# Tuning a nanobody against a bacterial HMA domain-containing protein

The nanobody in this study covered a largely helical surface on an HMA domain-containing protein from a Bacillota bacterium. One stretch of that surface offered positively charged lysines, and another offered small and medium-sized nonpolar side chains.

Target sequence: MRAPGASCDTGHAITAADPRCGFTTRGVVRMKRQMFLFRDLTCPTCAAKLEASVRKMEGVRSASVSFATGALTVEYDEAVVSPEQIAQVVRALNLSVASVIDRPQG

Starting nanobody: QVQLQESGGGLVQAGDSLRLSCAASGRTVSSLAMGWFRQAPGKEREFVAASSRGTYYADSVKGRFTISRNNAKNTVYLQMNSLKPEDTAVYYCVADDVFFDGGNPPEQMYDYWGQGTQVTVSS

Folding the sequences together gives this model.
């Protein structure tokens, strides 16, 4: 569904590198950063697999798991990859999510 | 290193059965999560079946397809019954070192892939 505010009203042509438009190039304006906090992240092999699997997804810029925080932090292009794809890996590894925290792009 | 070789594909009629085989080398199949994906022409690859901590099937094949193992032959099978034209695809054997417990793992969870075998189901 196209957003009405996605059109540029300043006379600029929509380009792949123009951050002022609601339509964006891959990875610039639509980059989303999320932290998945797990209830019990105790399996190092599962953590490594989660990290590696998410990193392989097209559109994922970075993914890291921290035992210190018990969380996966991921930065991805939401036009290419959906949070449901990430959630599929989490469920496949039988990990329990306590919360998902959206981090605004800074 | 794990290598996977599929066989058993071919042309069949709707309603027929076909068994795909996947011979593994480099590791025993008992130490691997094993599975099958398929890709129809012009479509994205989709999950078909997996044998890991449990056995998992895509909704579109439940009741018709069965994944199984023969450890002595180091081989995994996909028994496909009641085939439909919609089952026409290249079928890929997949494997991974990490066992999982989910029912629909994405393709990115599998490190090892075969070359694929064509299954064509004519009406």
């Amino acid at each position: 569904m196209r957003a009405p505010g996605a059109s540029c009203d300043t006379g600029h042509a929509i380009t792949a590198a123009d951050p002022r438009c609601g339509f964006t190039t891959r990875g610039v304006v639509r980059m989303k950063r999320q932290m998945f906090l797990f209830r019990d992240l105790t399996c190092p092999t599962c953590a490594a697999k989660l990290e590696a699997s998410v990193r392989k997804m097209e559109g994922v810029r970075s993914a890291s798991v921290s035992f210190a925080t018990g969380a996966l932090t991921v930065e991805y292009d939401e036009a290419v990859v959906s949070p449901e794809q990430i959630a599929q890996v989490v469920r496949a590894l039988n990990l329990s999510v306590a919360s998902v925290i959206d981090r605004p792009q800074g | 290193q794990v290598q996977l070789q599929e066989s058993g594909g071919g042309l069949v009629q709707a309603g027929d059965s076909l068994r795909l085989s996947c011979a593994a080398s480099g590791r025993t199949v008992s130490s691997l999560a094993m599975g099958w994906f398929r890709q129809a022409p012009g479509k994205e690859r989709e999950f078909v079946a997996a044998s890991s901590r449990g056995t998992y099937y895509a909704d579109s094949v439940k009741g018709r397809f069965t994944i199984s193992r023969n450890n002595a032959k180091n081989t995994v099978y996909l028994q496909m019954n009641s085939l439909k034209p919609e089952d026409t695809a290249v079928y890929y054997c997949v494997a991974d070192d990490v066992f999982f417990d989910g029912g629909n793992p994405p393709e990115q969870m599998y490190d090892y892939w075969g070359q694929g075998t064509q299954v064509t189901v004519s009406s």

Residues are numbered sequentially along each chain, without an antibody numbering scheme. All structures here were computed, and every effect on binding is a prediction drawn from them rather than a measurement.

The starting binder made its contacts through its CDR3 loop. These reached the target's Thr45, Lys49, Ser53, Lys56 and Met57 on one stretch, and Gln88, Val89, Ala92 and Leu93 on the other. Each round tested one swap in the binder against the working design, meaning the best sequence so far. A swap was carried forward only if it improved the prediction.

## Round 1: Met109Ile

Met109, in the binder's CDR3, packed against the target's Val89, Ala92 and Leu93, while its backbone hydrogen-bonded to Lys49. With the working design as the baseline, Met109Ile lowered the predicted affinity.

Isoleucine kept the bond to Lys49 but lost Val89. The binder's Gln108 and Tyr110 gained backbone hydrogen bonds to the target's Ser53 and Lys56, respectively, while its Asp101 lost one to Ala92. A side chain that branches close to the backbone may have fitted less well than flexible methionine.

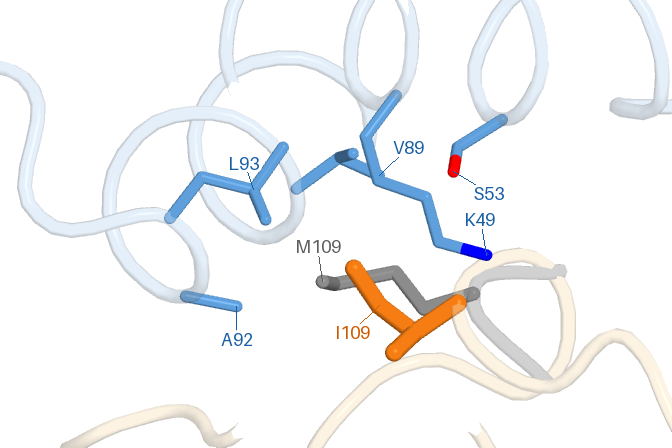
Met109Ile near the target's Lys49, Val89, Ala92 and Leu93, with the old side chain in gray, the new one in orange and target residues in blue. Throughout, dashed lines are the polar contacts of just the one model drawn; the description keeps to bonds found in a majority of the models.

## Round 2: Phe100Trp

The ring of Phe100, also in CDR3, rested on the target's Ala92. The binder bearing Phe100Trp underperformed the working design in predicted binding.

Tryptophan lay against the same alanine and found no further partner. The contacts did not explain the decline, though the larger ring may have been harder to accommodate.

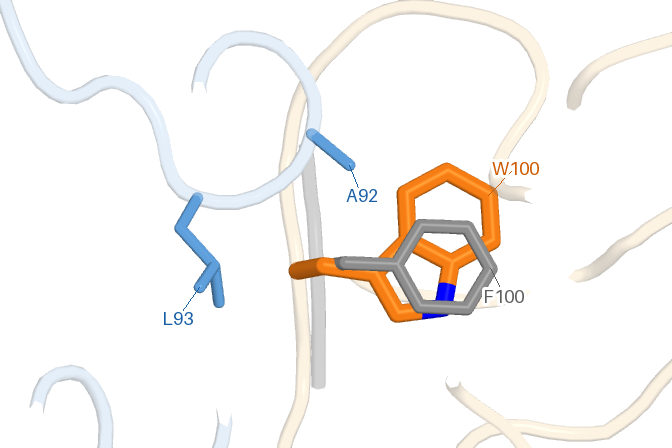
Phe100Trp beside the target's Ala92 and Leu93.

## Round 3: Asp96Glu

Asp96, near the start of CDR3, formed a salt bridge with the target's Lys49. With Asp96Glu, the modeled association with the target seemed to deteriorate.

Glutamate preserved the salt bridge and also packed against the lysine, so the right charge was apparently not enough. Its extra methylene group may have made the pairing less favorable in geometry or more costly to hold still.

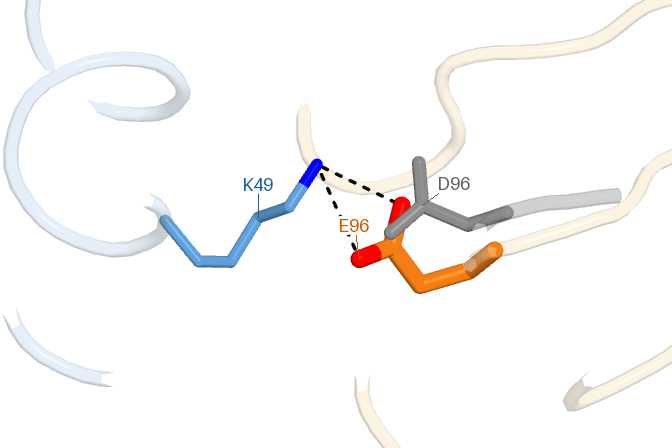
Asp96Glu with the target's Lys49.

## Round 4: Asp96Asn

This swap replaced the same acidic partner of the target's Lys49 with an amide of similar size. Set against the working design, the Asp96Asn variant was predicted to bind more weakly.

Asparagine still reached the lysine, but through a hydrogen bond in place of the salt bridge. Since the shape hardly changed, the missing negative charge was the likely cause.

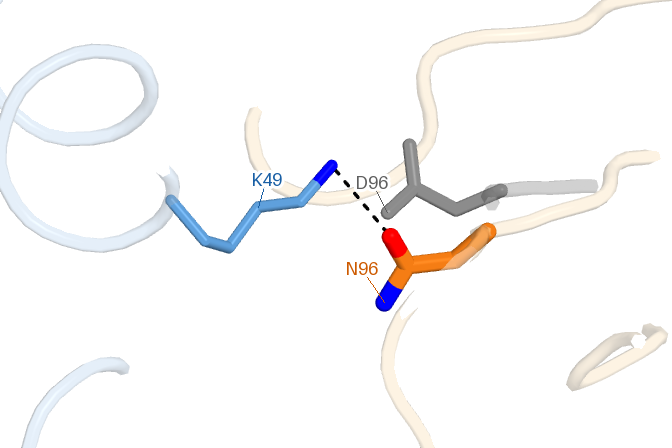
Asp96Asn with the target's Lys49.

## Round 5: Asp96Ser

Next, the aspartate paired with the target's Lys49 gave way to a small hydroxyl side chain. Variant Asp96Ser showed a large loss in computed affinity.

Serine hydrogen-bonded to Lys49. Elsewhere, the binder's Gln108 gained a backbone hydrogen bond to the target's Ser53, and its Met109 lost contact with Ala92. Taken together, the three swaps suggested that position 96 needed both the charge and the particular reach of aspartate.

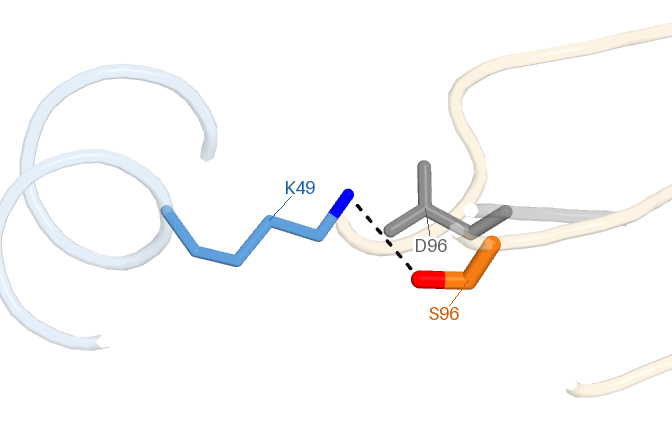
Asp96Ser with the target's Lys49.

## Round 6: Gly54Lys

Gly54 sat in the binder's CDR2 and had no consistent contact with the target. For Gly54Lys, the model indicated improved binding, and the swap entered the working design.

Lysine made no lasting contact either, which left the gain unexplained. An indirect effect on loop shape or overall charge was possible.

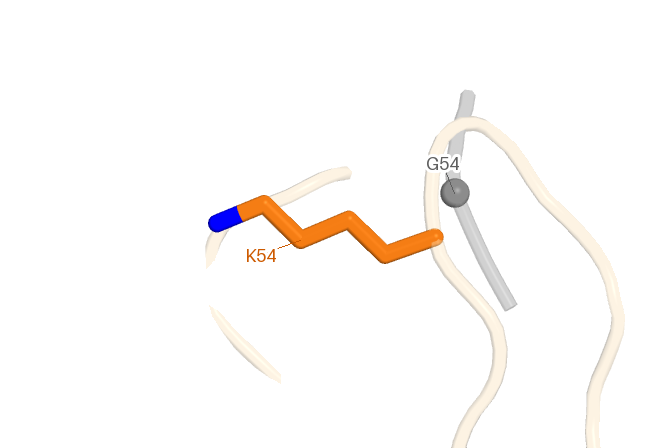
Gly54Lys, with no target residue close enough to be drawn.

## Round 7: Pro106Arg

Pro106, in CDR3, nestled against the target's Gln88 and Val89. Relative to the working design, now carrying Lys54, Pro106Arg sharply lowered the predicted affinity.

The variant could not be placed reliably on the target, so its contacts were unknown. Proline restricts the backbone and presents a compact nonpolar ring, and a long, charged arginine plausibly removed both advantages.

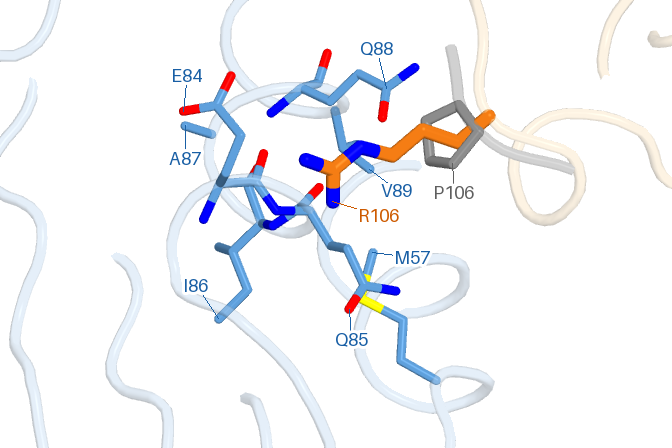
Pro106Arg laid onto the earlier design's pose, near target residues including Gln85, Gln88 and Val89.

## Round 8: Asp101Tyr

The backbone of the binder's Asp101 hydrogen-bonded to the backbone of the target's Ala92. In the predictions, the binder bearing Asp101Tyr fell far short of the working design.

Tyrosine retained that bond and added packing against the target's Asn94, so no lost contact accounted for the result. Aspartate may have helped shape the CDR3 loop, or its charge may have suited this lysine-bearing surface.

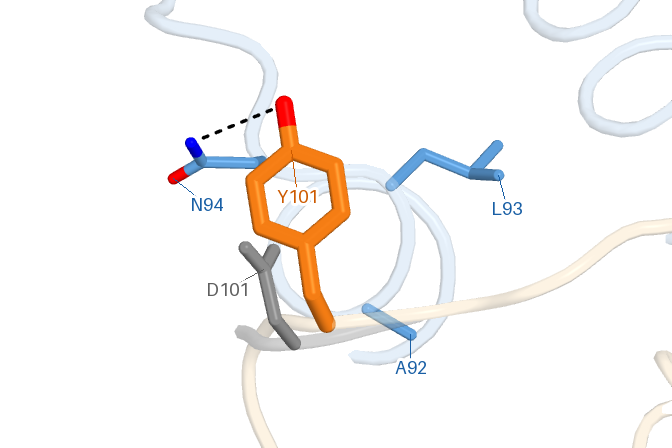
Asp101Tyr beside the target's Ala92, Leu93 and Asn94.

## Round 9: Met109Gln

In the current working design, Met109 packed against the target's Lys49 and Leu93 and kept its backbone bond to Lys49. With Met109Gln, the computed association seemed to deteriorate severely.

Glutamine held on to Lys49 but no longer touched Leu93. Although about as long as methionine, it ends in a polar amide, which was probably a poor match for the nonpolar leucine.

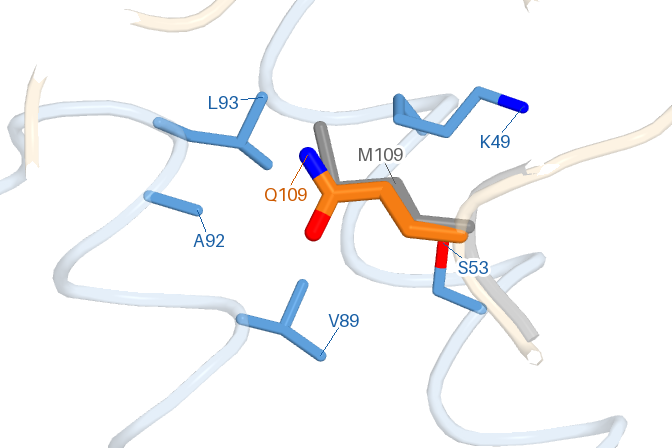
Met109Gln among the target's Lys49, Val89, Ala92 and Leu93.

## Round 10: Asn104Pro

Asn104, in the middle of CDR3, made a backbone hydrogen bond to the target's Gln88. Compared with the working design, the Asn104Pro variant was expected to bind more tightly, and Pro104 was carried forward with Lys54.

The bond to Gln88 remained, and no contact was added. The swap created a run of three prolines, from 104 to 106, which may have stiffened the loop in its bound shape. A loop that is already arranged for binding gives up less freedom on meeting its target.

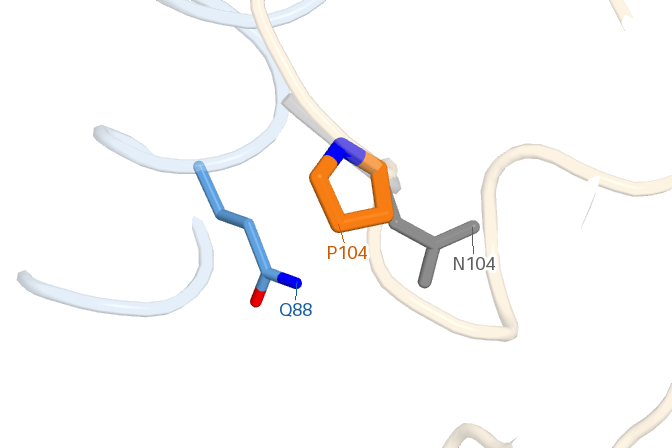
Asn104Pro next to the target's Gln88.

## Round 11: Pro105Ile

Pro105, now the middle proline of that run, leaned on the target's Ala92. Variant Pro105Ile brought a steep loss in predicted affinity.

Isoleucine only grazed Ala92, and the binder's Pro104 lost its bond to Gln88. The binder's Met109 picked up packing against Val89 and Ala92, evidently without making up the difference. These shifts suggested that Pro105 had helped position the surrounding loop.

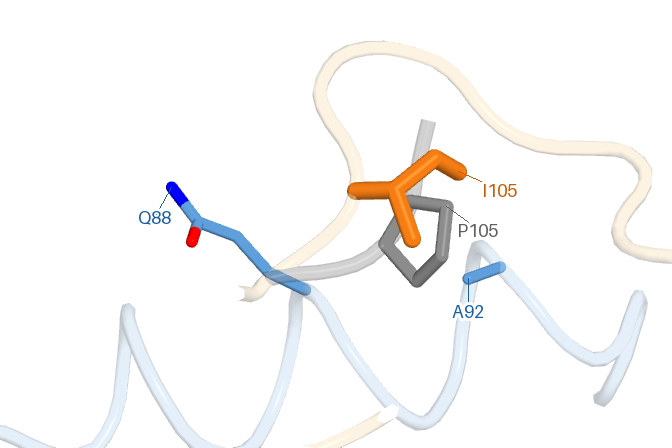
Pro105Ile beside the target's Gln88 and Ala92.

## Round 12: Met109Phe

This round put an aromatic ring in place of the methionine lying against the target's Lys49 and Leu93. The model predicted improved binding for Met109Phe, so Phe109 joined Lys54 and Pro104 in the working design.

Phenylalanine had the same packing partners and the same backbone bond to Lys49. The gain may have come from a better fit, since a flat, rigid ring can cover both a leucine and the hydrocarbon stem of a lysine.

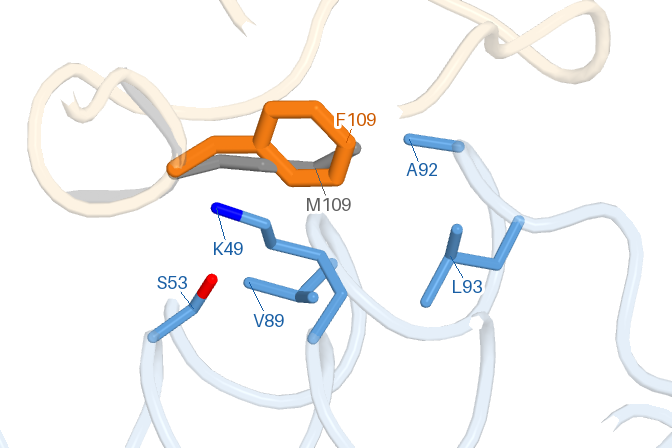
Met109Phe among the target's Lys49, Val89, Ala92 and Leu93.

## Round 13: Val98Ile

The binder's Val98, in CDR3, packed against the target's Lys49. Val98Ile kept the predicted affinity at about the level of the working design, and valine stayed.

Isoleucine touched Thr45 as well as Lys49. The site seemed to have room for one more carbon but to offer little reward for it.

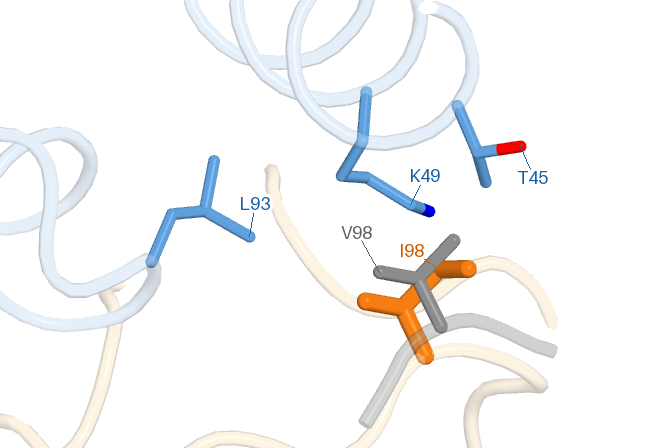
Val98Ile near the target's Thr45, Lys49 and Leu93.

## Round 14: Pro105Leu

Leucine was tried in place of the proline resting on the target's Ala92. The binder bearing Pro105Leu underperformed the working design by a wide margin in modeled binding.

Leucine packed against both Val89 and Ala92, giving it broader contact than proline had. Because leucine and isoleucine both fared poorly despite their different packing, proline's constraint on the backbone was probably what mattered.

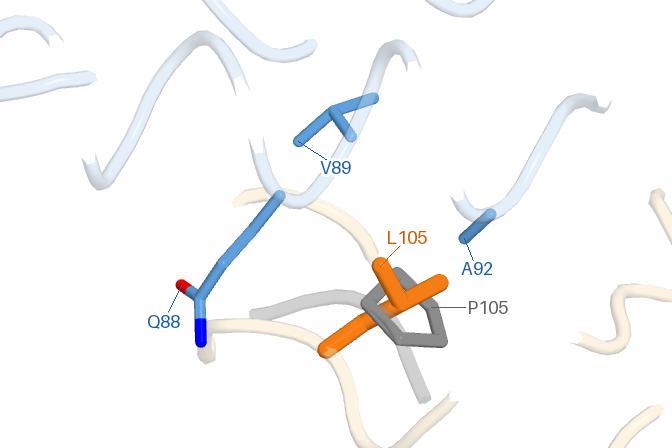
Pro105Leu beside the target's Gln88, Val89 and Ala92.

## Round 15: Gly103Asn

Gly103, just ahead of the binder's proline run, only brushed the target's Ala92. With Gly103Asn, the predicted association seemed to weaken.

Asparagine made glancing contact with the target's Arg91 and Ala92 but formed no firm interaction. Glycine allows tight backbone turns and takes up little room, and either property may have been useful here.

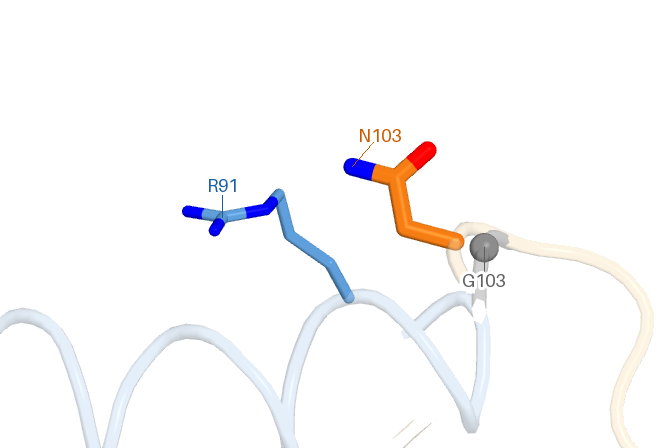
Gly103Asn near the target's Arg91.

## Round 16: Phe109Leu

The binder's Phe109 lay against the target's Lys49 and Leu93, with its backbone bonded to Lys49. Versus the working design, the Phe109Leu variant was computed to bind far more weakly.

Leucine kept those contacts and added Val89, but the rest of the loop shifted. The binder's Phe100 moved from the target's Ala92 to Leu93, Pro104 lost its bond to Gln88, and Pro105 left Ala92. The binder's Gln108 and Tyr110 gained backbone bonds to Ser53 and Lys56, just as with Met109Ile. Both branched side chains may have seated the loop less favorably.

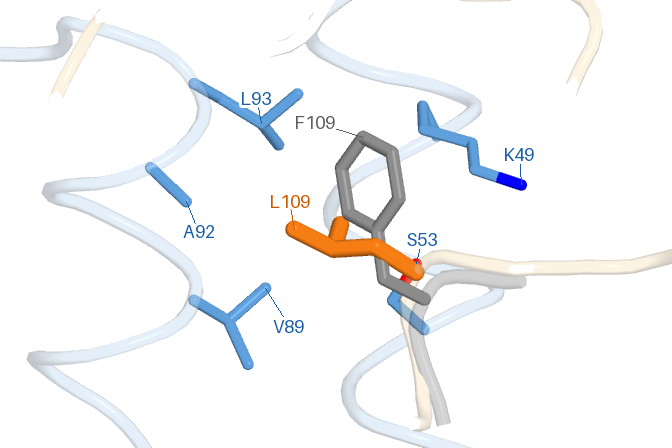
Phe109Leu among the target's Lys49, Ser53, Val89, Ala92 and Leu93.

## Round 17: Tyr110Asp

Tyr110, toward the end of CDR3, made only faint contact with the target's Lys56. Variant Tyr110Asp suffered a large loss in expected affinity.

No dependable binding pose emerged, so there was no evidence that aspartate paired with the lysine. Given how little the tyrosine touched the target, its ring may have served mainly to support the binder's own loop.

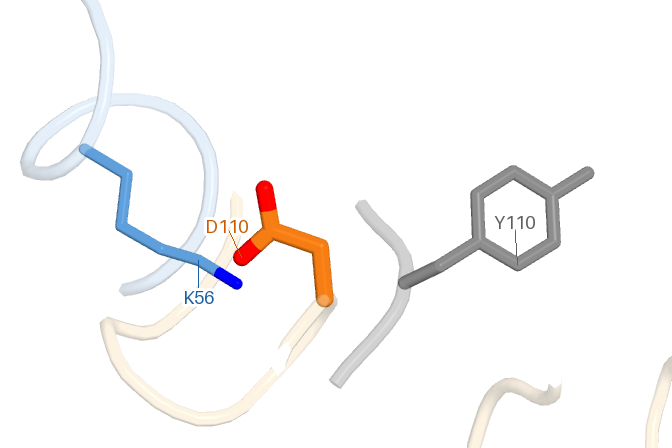
Tyr110Asp laid onto the earlier design's pose, near the target's Lys56.

## Round 18: Phe109Tyr

This swap added a hydroxyl group to the ring that packed against the target's Lys49 and Leu93. The model indicated essentially unaltered binding for Phe109Tyr, and phenylalanine was retained.

Tyrosine preserved the existing contacts and reached Val89, while the binder's Val98 gained contact with Thr45. The similar outcomes of the two aromatic residues pointed to the ring as the useful feature, with the hydroxyl merely tolerated.

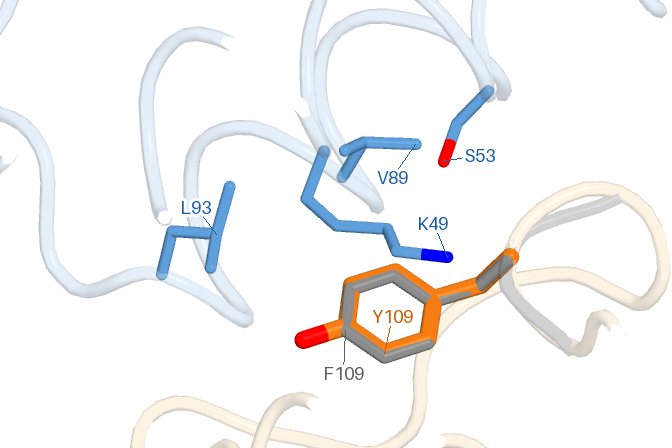
Phe109Tyr among the target's Lys49, Ser53, Val89 and Leu93.

## Round 19: Pro106Arg

Pro106 still packed against the target's Gln88 and Val89, and the arginine swap was repeated with Pro104 and Phe109 now present. Against this baseline, Pro106Arg greatly lowered the predicted affinity.

Once again, the model could not settle on a trustworthy pose. The same result in two backgrounds supported the inference that this position needed proline's rigidity, its compact nonpolar shape, or both.

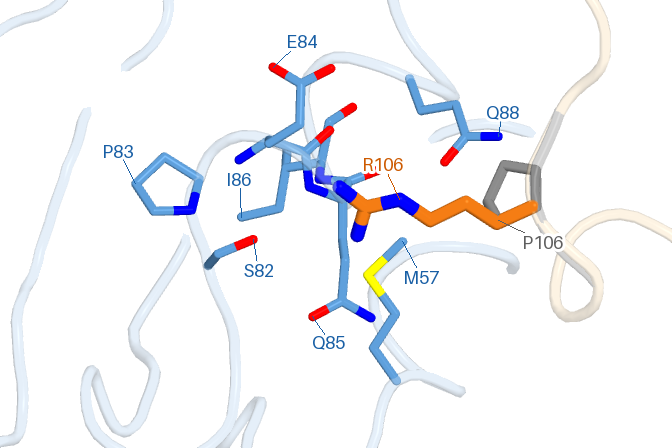
Pro106Arg laid onto the earlier design's pose, near target residues including Met57, Gln85 and Gln88.

## The resulting design

The best design overall was Gly54Lys/Asn104Pro/Met109Phe. It was predicted to bind far better than the starting nanobody, and its interface was modeled with confidence.

Final nanobody: QVQLQESGGGLVQAGDSLRLSCAASGRTVSSLAMGWFRQAPGKEREFVAASSRKTYYADSVKGRFTISRNNAKNTVYLQMNSLKPEDTAVYYCVADDVFFDGGPPPEQFYDYWGQGTQVTVSS

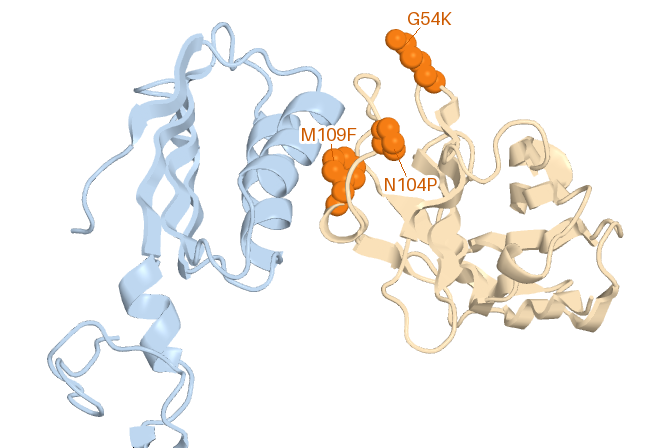
The whole final complex, with the target in pale blue, the binder in pale orange and the side chains that differ from the start as orange spheres.

## What this target wants from a binder

The predictions favored a CDR3 that met the target's lysines with both charge and nonpolar surface. The binder's Asp96 formed a salt bridge with Lys49 and was preferred over longer or neutral replacements. Its Asp111, which was never varied, paired with both Lys49 and Lys56, and its Gln108, also untested, contacted Lys56 and Met57. Position 109 did best with an aromatic ring, phenylalanine or tyrosine, against the target's Lys49 and Leu93. At position 98, either valine or isoleucine served beside Lys49.

Along the target's Gln88, Val89 and Ala92, the models favored a compact, constrained loop. The binder's Phe100 rested on Ala92, the backbones of Asp101 and Gly102 hydrogen-bonded to it, and Gly103 led into prolines at 104, 105 and 106. In CDR2, lysine was preferred over glycine at position 54 for reasons the contacts did not reveal.

The predictions argued against branched aliphatic residues or glutamine at 109, the larger side chains tried at 100, 101 and 103, and the replacements tried for Pro105, Pro106 and Tyr110. Extra contacts alone were a poor guide, as the favored swaps added no new partners and seemed instead to refine the shape and fit of the existing interface.